# Minibinder replacements against a cyclic nucleotide-binding domain-containing protein

The target was a cyclic nucleotide-binding domain-containing protein from Alphaproteobacteria.

Target sequence: MMNAIDMSVFARSAGTNVTFPAGATIFRQDDLPDNMYVVQSGTIEMIINGKVVDLCGPKEAFGFLSVIDGEPRTATARAREASEVSVIDPQRFRFMVSEIPHFAEYIMSAMAHRIRGMKEAI

Starting binder sequence: MSKEEAIYALKMELVREAVKLFKMAGYSDERIIKLIAKLADMDEEEARKAFEEVMKEREEKKN

Co-folded model of the target and the binder:
């Protein structure tokens, strides 16, 4: 493997892959913690209080904050277009963080991307 | 709150979550600081100060 590792490939292998049609809601703001997700194709909107604050495209993760901190969902996730995602349950997430090299770094990169989206919303 | 203050507040939320994540992963404090600097696009001095602030907050919550 070269200097960059495509963690979405590991997520596709480790997770359960699901498709969502355009407009489908994956989870809602204030829902109890459940899975995290990695986008394989399409575009997912992250929505806070009715406002789109971020877009997640291929190779990007979402839904991981509630798995990290155990708090309710901070945003609604909705498919902007037909999308395929890999679903990673909390037990699998904890395993991947501890056992797969660089997976934690991949998740932090996803957090940093989210921050860029929130800056645009300010 | 100014835009600069709002951006710093968002960075601190990122650092808080990153510390939880990297502690879960078993990383040393020094490795966490370097990864925060790299991945949150901070210089190392800024990342160290942010990390120390978060660790102080975590210690205070234990009381």
């Amino acid at each position: 493997m070269m200097n960059a590792i495509d963690m979405s490939v590991f997520a596709r292998s480790a997770g359960t892959n699901v498709t969502f049609p355009a407009g489908a809601t994956i989870f809602r703001q204030d829902d109890l913690p459940d899975n995290m997700y990695v986008v394989q194709s399409g575009t997912i909107e992250m929505i806070i209080n009715g406002k789109v604050v971020d877009l997640c495209g291929p190779k990007e993760a979402f839904g991981f904050l509630s798995v990290i901190d155990g708090e309710p969902r901070t945003a609604t996730a909705r498919a902007r277009e037909a999308s395929e995602v890999s679903v990673i349950d909390p037990q699998r997430f904890r395993f991947m963080v501890s056992e797969i090299p660089h997976f934690a770094e991949y998740i932090m990169s996803a957090m940093a991307h989210r921050i860029r989206g929130m800056k645009e919303a300010i | 709150m100014s835009k600069e203050e709002a951006i710093y507040a968002l960075k601190m939320e990122l650092v808080r979550e990153a510390v939880k994540l990297f502690k879960m992963a078993g990383y040393s404090d020094e490795r966490i600081i370097k990864l925060i600097a790299k991945l949150a696009d901070m210089d190392e001095e800024e990342a160290r100060k942010a990390f120390e602030e978060v660790m102080k907050e975590r210690e205070e919550k234990k009381n």

All structures and binding effects here were computed predictions, not experimental findings.

## Design 1

The replacement was E to K at position 17, in the binder's first helix. E17 had touched target L65 and M111 and lain against the like-charged D69. Predicted affinity showed no real departure from the incumbent, the starting design, which stayed in place. K17 formed a salt bridge with target D69 and touched L65, I68 and M111, so relieving the apparent repulsion seemed to count for little.

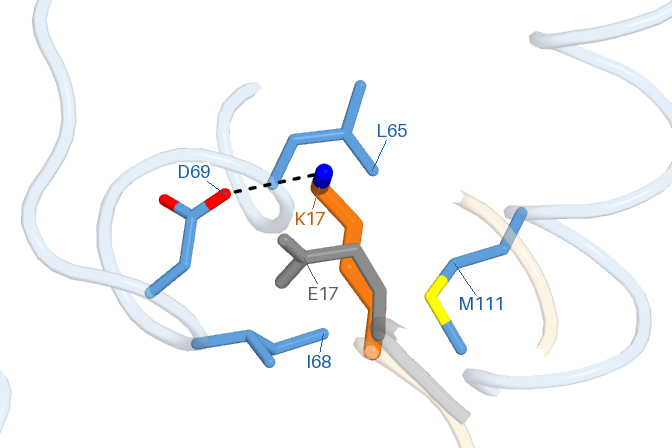
E to K at position 17, with the old side chain gray, the new one orange, and target L65, I68, D69 and M111 blue. Dashes in these pictures mark polar contacts in a single prediction; some don't hold up in repeat predictions, and the text doesn't count them.

## Design 2

Two replacements came together: D to E at position 41, in a loop, and E to I at position 53, in the third helix. Neither old residue had touched the target consistently. Set against the incumbent, this variant was a far stronger predicted binder, and both replacements were carried forward.

E41 formed a salt bridge with target K119, binder L39 gained contact with target A112, and I53 made no lasting contact. Glutamate's extra methylene plausibly brought the charge within reach of the lysine, but neither replacement was tried alone.

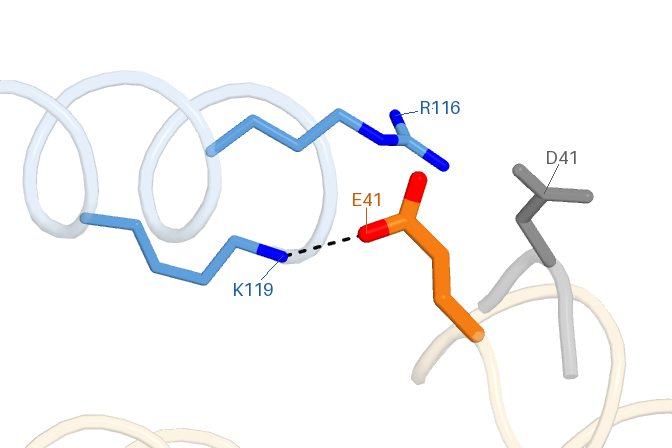
D to E at position 41, with target R116 and K119.

## Design 3

A to Q at position 18 changed a first-helix residue that had rested against target M108. The predicted effect was strongly unfavorable for binding relative to the incumbent. The binder could not be placed reliably; the space beside M108 may have been too tight for glutamine.

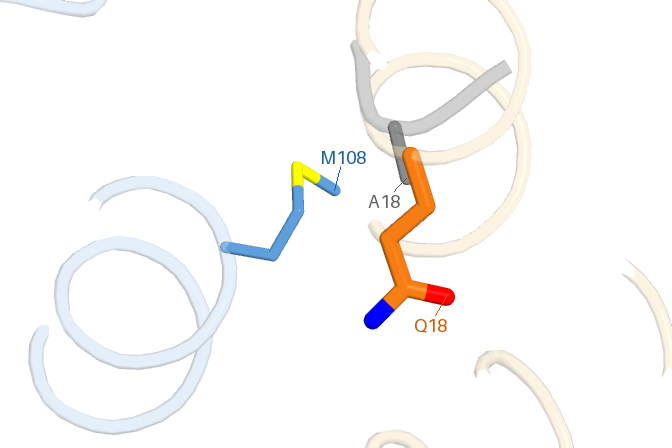
A to Q at position 18, with target M108.

## Design 4

The replacement was L to M at position 14, where the first helix had met target M111 and A112. Predicted affinity declined from the incumbent. M14 touched target L65, M111, R114 and I115, and binder L35 and L39 gained contacts. However, binder A18 and L21 lost target M108, and binder E17 lost target M111. The longer side chain seemed to shift the packing at the first helix's expense.

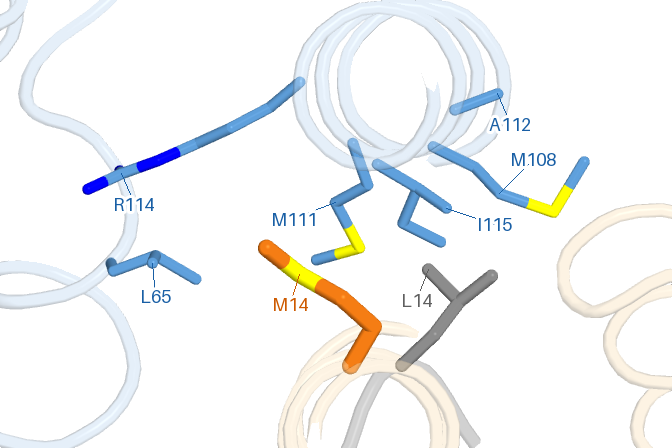
L to M at position 14, with target L65, M108, M111, A112, R114 and I115.

## Design 5

F to H at position 22 exchanged a first-helix ring that had lain against target A104, E105 and M108. The variant was a far weaker predicted binder than the incumbent. No dependable bound structure emerged, but the smaller, more polar ring probably covered this largely nonpolar patch poorly.

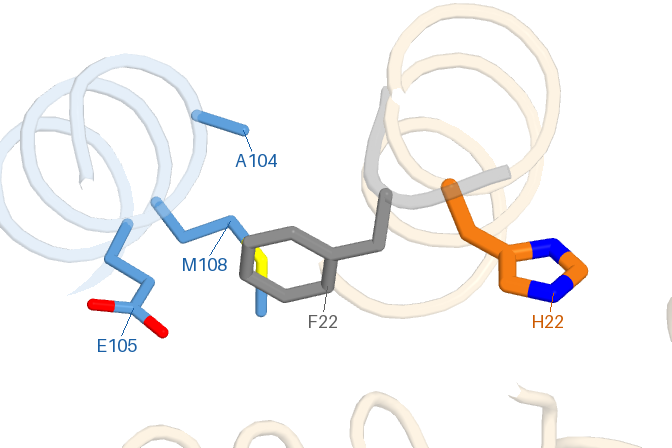
F to H at position 22, with target A104, E105 and M108.

## Design 6

This design combined E to L at position 17 with L to F at position 21, both in the first helix. E17 had touched target L65, I68, D69, M108 and M111, while L21 had sat among target I68, F93, V97, A104, I107 and M108. The computed effect on binding was strongly unfavorable. The binding geometry was uncertain, and either the lost charge or the added bulk could have been responsible.

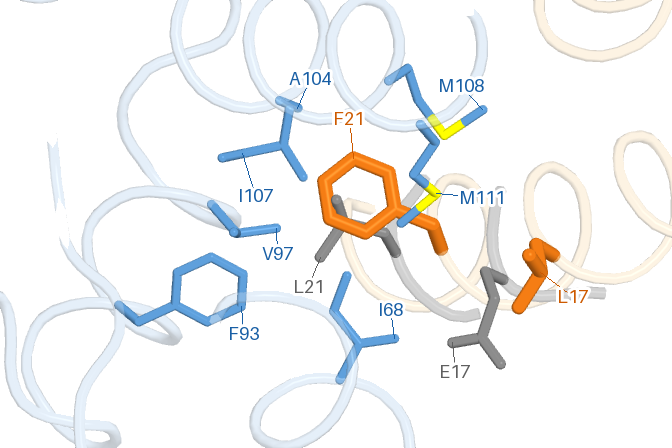
L to F at position 21 and E to L at position 17, with target I68, F93, V97, A104, I107, M108 and M111.

## Design 7

The replacements were F to P at position 22 and R to K at position 31. F22 had covered target A104, E105 and M108, and R31, in the second helix, had formed a salt bridge with E105. Predicted affinity fell steeply from the incumbent. No trustworthy complex resulted. Proline removed the ring and may have distorted the helix, though the lysine's share was unknown.

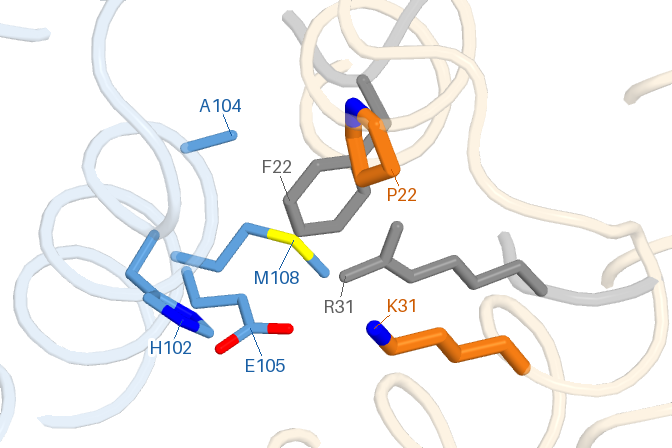
F to P at position 22 and R to K at position 31, with target H102, A104, E105 and M108.

## Design 8

M to F at position 24 accompanied L to K at position 35. M24, in the first helix, had touched target R94 and V97, and L35, in the second, target E105. Against the incumbent, the variant was modelled as a much weaker binder. Its placement was unreliable, leaving a rigid ring at 24 and lost hydrophobic packing at 35 as possible causes.

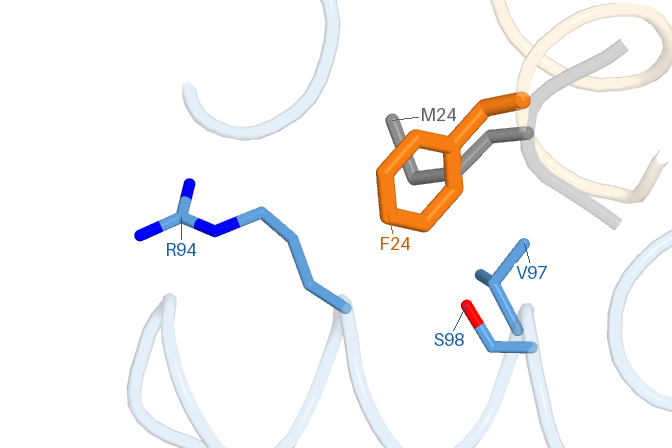
M to F at position 24, with target R94, V97 and S98.

## Design 9

L to F at position 21 was made alone, in the pocket lined by target I68, F93, V97, A104, I107 and M108. The predicted effect was highly unfavorable for binding. There was no convincing bound arrangement, which suggested that the pocket fitted leucine too closely to admit a ring. This replacement could by itself have accounted for design 6.

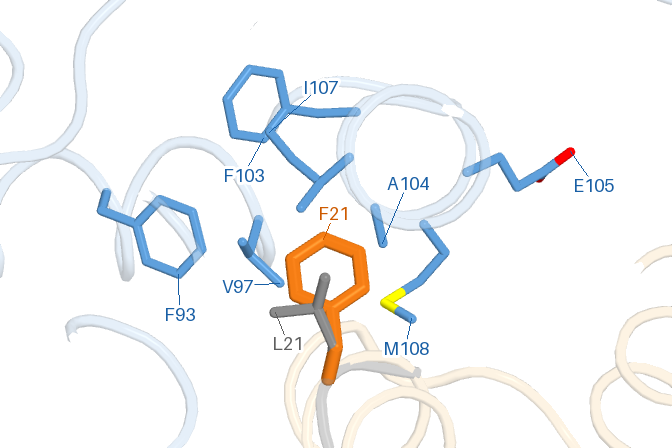
L to F at position 21, laid onto the earlier design's pose, with target F93, V97, F103, A104, E105, I107 and M108.

## Design 10

The replacement was F to S at position 22, whose ring had contacted target A104, E105 and M108. Computed affinity dropped far below the incumbent's. S22 only grazed target M108, and binder L35 gained contact with that residue. As with histidine, the likely cost was the loss of a broad hydrophobic surface.

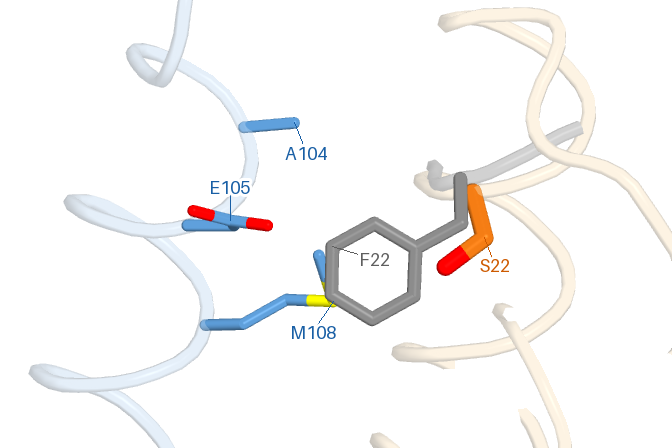
F to S at position 22, with target A104, E105 and M108.

## Design 11

L to F at position 21 was paired with R to L at position 31. L21 had filled the target's hydrophobic pocket, and R31 had bridged to target E105. The variant was expected to bind far more weakly than the incumbent. It could not be positioned with confidence. Since F21 alone had done likewise, the cost of removing the arginine remained unknown.

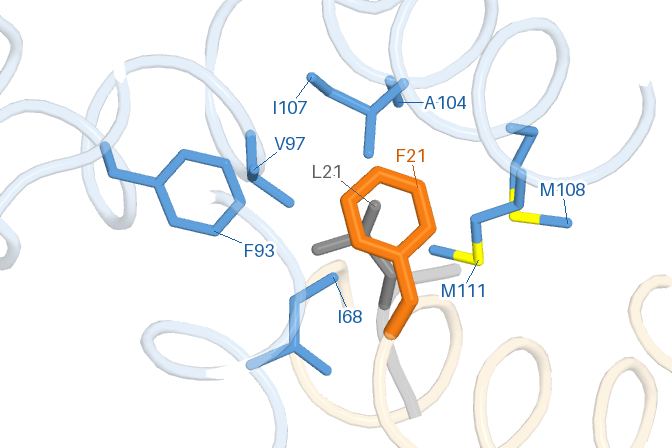
L to F at position 21, with target I68, F93, V97, A104, I107, M108 and M111.

## Design 12

The second helix received L to H at position 35 and L to I at position 39. L35 had touched target E105, and L39 target M108 and A112. The modelled effect on binding was strongly unfavorable. Both positions kept their partners, H35 added a hydrogen bond to target E105, and binder L14 gained target M108. These contacts did not explain the decline.

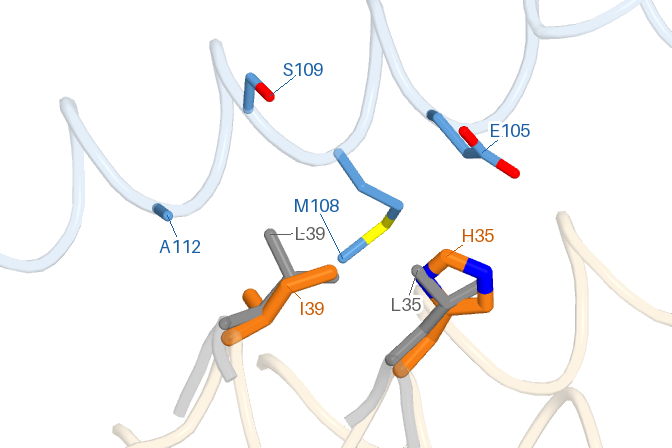
L to I at position 39 and L to H at position 35, with target E105, M108, S109 and A112.

## Design 13

A to L at position 6 came with L to I at position 39. A6, early in the first helix, had touched target I122, and L39 target M108 and A112. Predicted affinity declined sharply from the incumbent. No reliable interface was obtained. The isoleucine shared with design 12 hinted that branching near the backbone fitted poorly, but it was never tried alone.

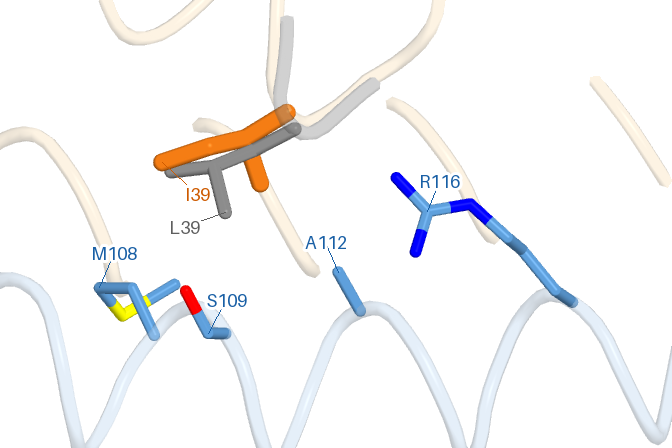
L to I at position 39, with target M108, S109, A112 and R116.

## Design 14

The replacements were A to Y at position 18 and L to Y at position 39. Both old residues had contacted target M108, and L39 also target A112. Set against the incumbent, this was a far weaker predicted binder. Its bound structure was unresolved; either tyrosine might have crowded M108.

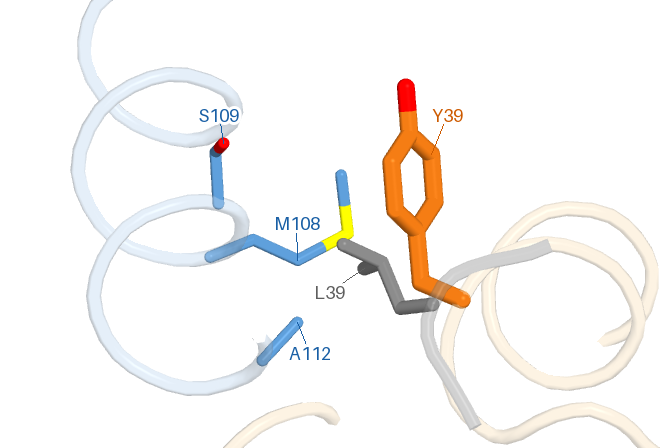
L to Y at position 39, with target M108, S109 and A112.

## Design 15

E to W at position 41 changed the loop residue that had formed a salt bridge with target K119. The computed effect was very unfavorable for binding. W41 lay against target A112, I115 and R116, but the bridge was gone. Beside these basic residues, a well-placed negative charge appeared to be worth more than added packing.

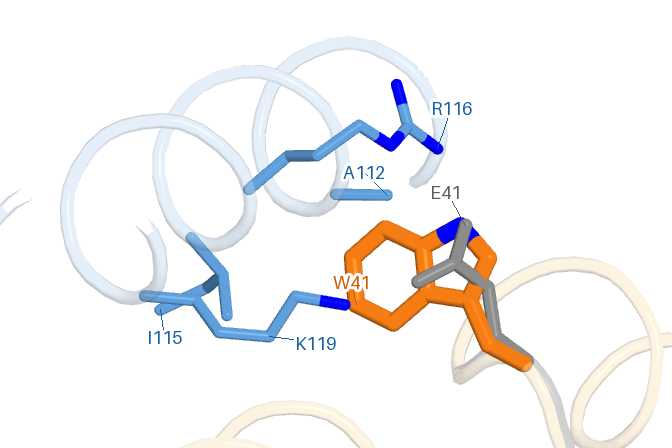
E to W at position 41, with target A112, I115, R116 and K119.

## Design 16

The replacement was A to E at position 6, where alanine had touched target I122. Predicted affinity improved over the incumbent, and E6 was carried forward. It still touched only target I122, so the contacts did not explain the gain. A negative charge near the start of a helix can stabilize it, which may have contributed.

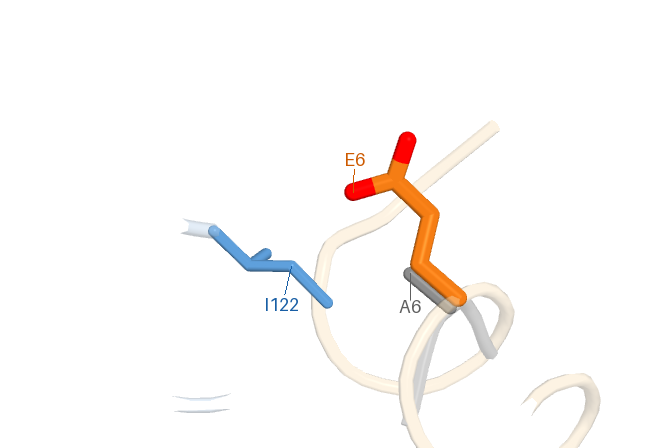
A to E at position 6, with target I122.

## Design 17

E to L at position 17 was made alone on the new incumbent. E17 had contacted target L65, I68, D69, M108 and M111. The variant was predicted to be a much weaker binder. L17 kept all those partners except D69, and binder K20 lost target I68. Given that lysine had been tolerated, this site seemed to suit a long side chain with a charged tip of either sign.

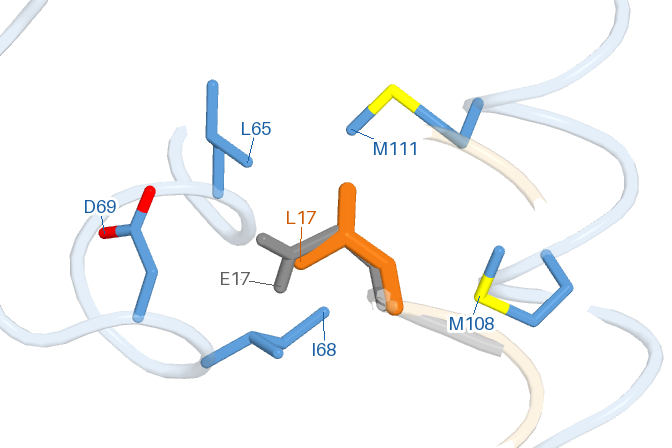
E to L at position 17, with target L65, I68, D69, M108 and M111.

## Design 18

K to R at position 20 was combined with L to V at position 39. K20, in the first helix, had leaned on target I68, and L39 on target M108 and A112. The predicted effect on binding was strongly unfavorable. The complex was too uncertain to interpret. Valine, like isoleucine, branches near the backbone and may have fitted poorly, although the arginine could also have mattered.

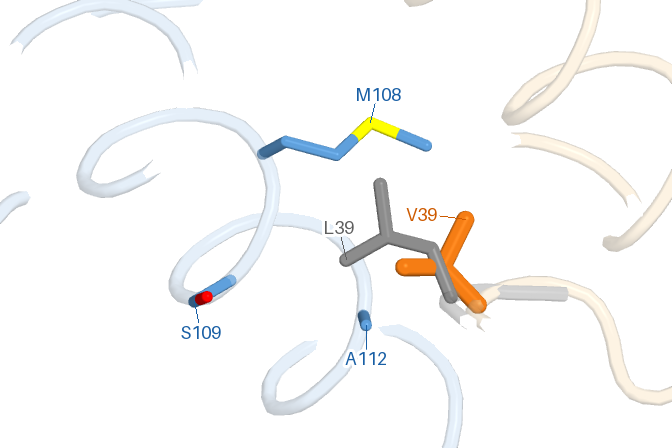
L to V at position 39, with target M108, S109 and A112.

## Design 19

The replacements were L to P at position 14 and F to A at position 22. L14 had touched target M111 and A112, and F22 target A104, E105 and M108. Computed affinity fell far below the incumbent's. No credible placement emerged. Proline probably disrupted the first helix and alanine probably left the ring's patch uncovered, but the effects were not separated.

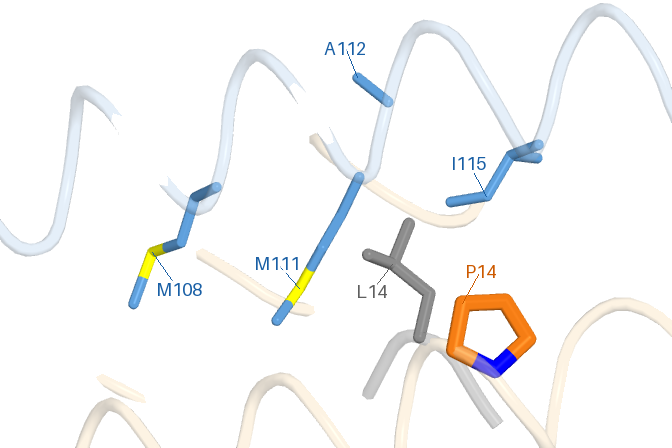
L to P at position 14, with target M108, M111, A112 and I115.

## Overall best and what the target favored

Design 16 ranked highest, with a confidently modelled interface and far stronger predicted binding than the start. It carried A to E at position 6, D to E at position 41 and E to I at position 53.

Final binder sequence: MSKEEEIYALKMELVREAVKLFKMAGYSDERIIKLIAKLAEMDEEEARKAFEIVMKEREEKKN

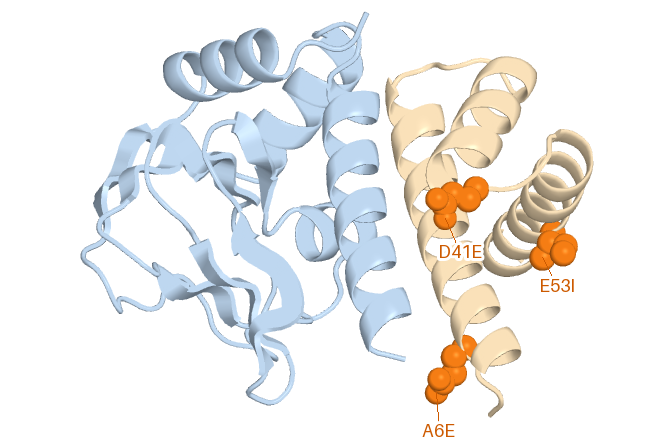
The whole final complex, with the target pale blue, the binder pale orange and side chains that differ from the start as orange spheres.

The predictions favored a closely fitted hydrophobic core around target M108: leucine at binder position 14, a small alanine at 18, leucine in the pocket at 21 and phenylalanine at 22. Binder M24, L35 and L39 extended this surface, and R31 paired with target E105, although these four were only replaced in combinations. Binder L10, against target I115, M118, K119 and I122, and binder Y27, hydrogen-bonded to target E105, were never varied.

Around the core, the predictions favored charged side chains: glutamate at binder position 6, glutamate or lysine at 17, and glutamate at 41, which bridged to both target R116 and K119 in the final model.

They disfavored extra bulk at 18 or 21, methionine at 14, smaller or polar residues at 22, leucine at 17 and tryptophan at 41. On the less direct evidence of paired replacements, they also argued against proline in the first helix and isoleucine or valine at 39.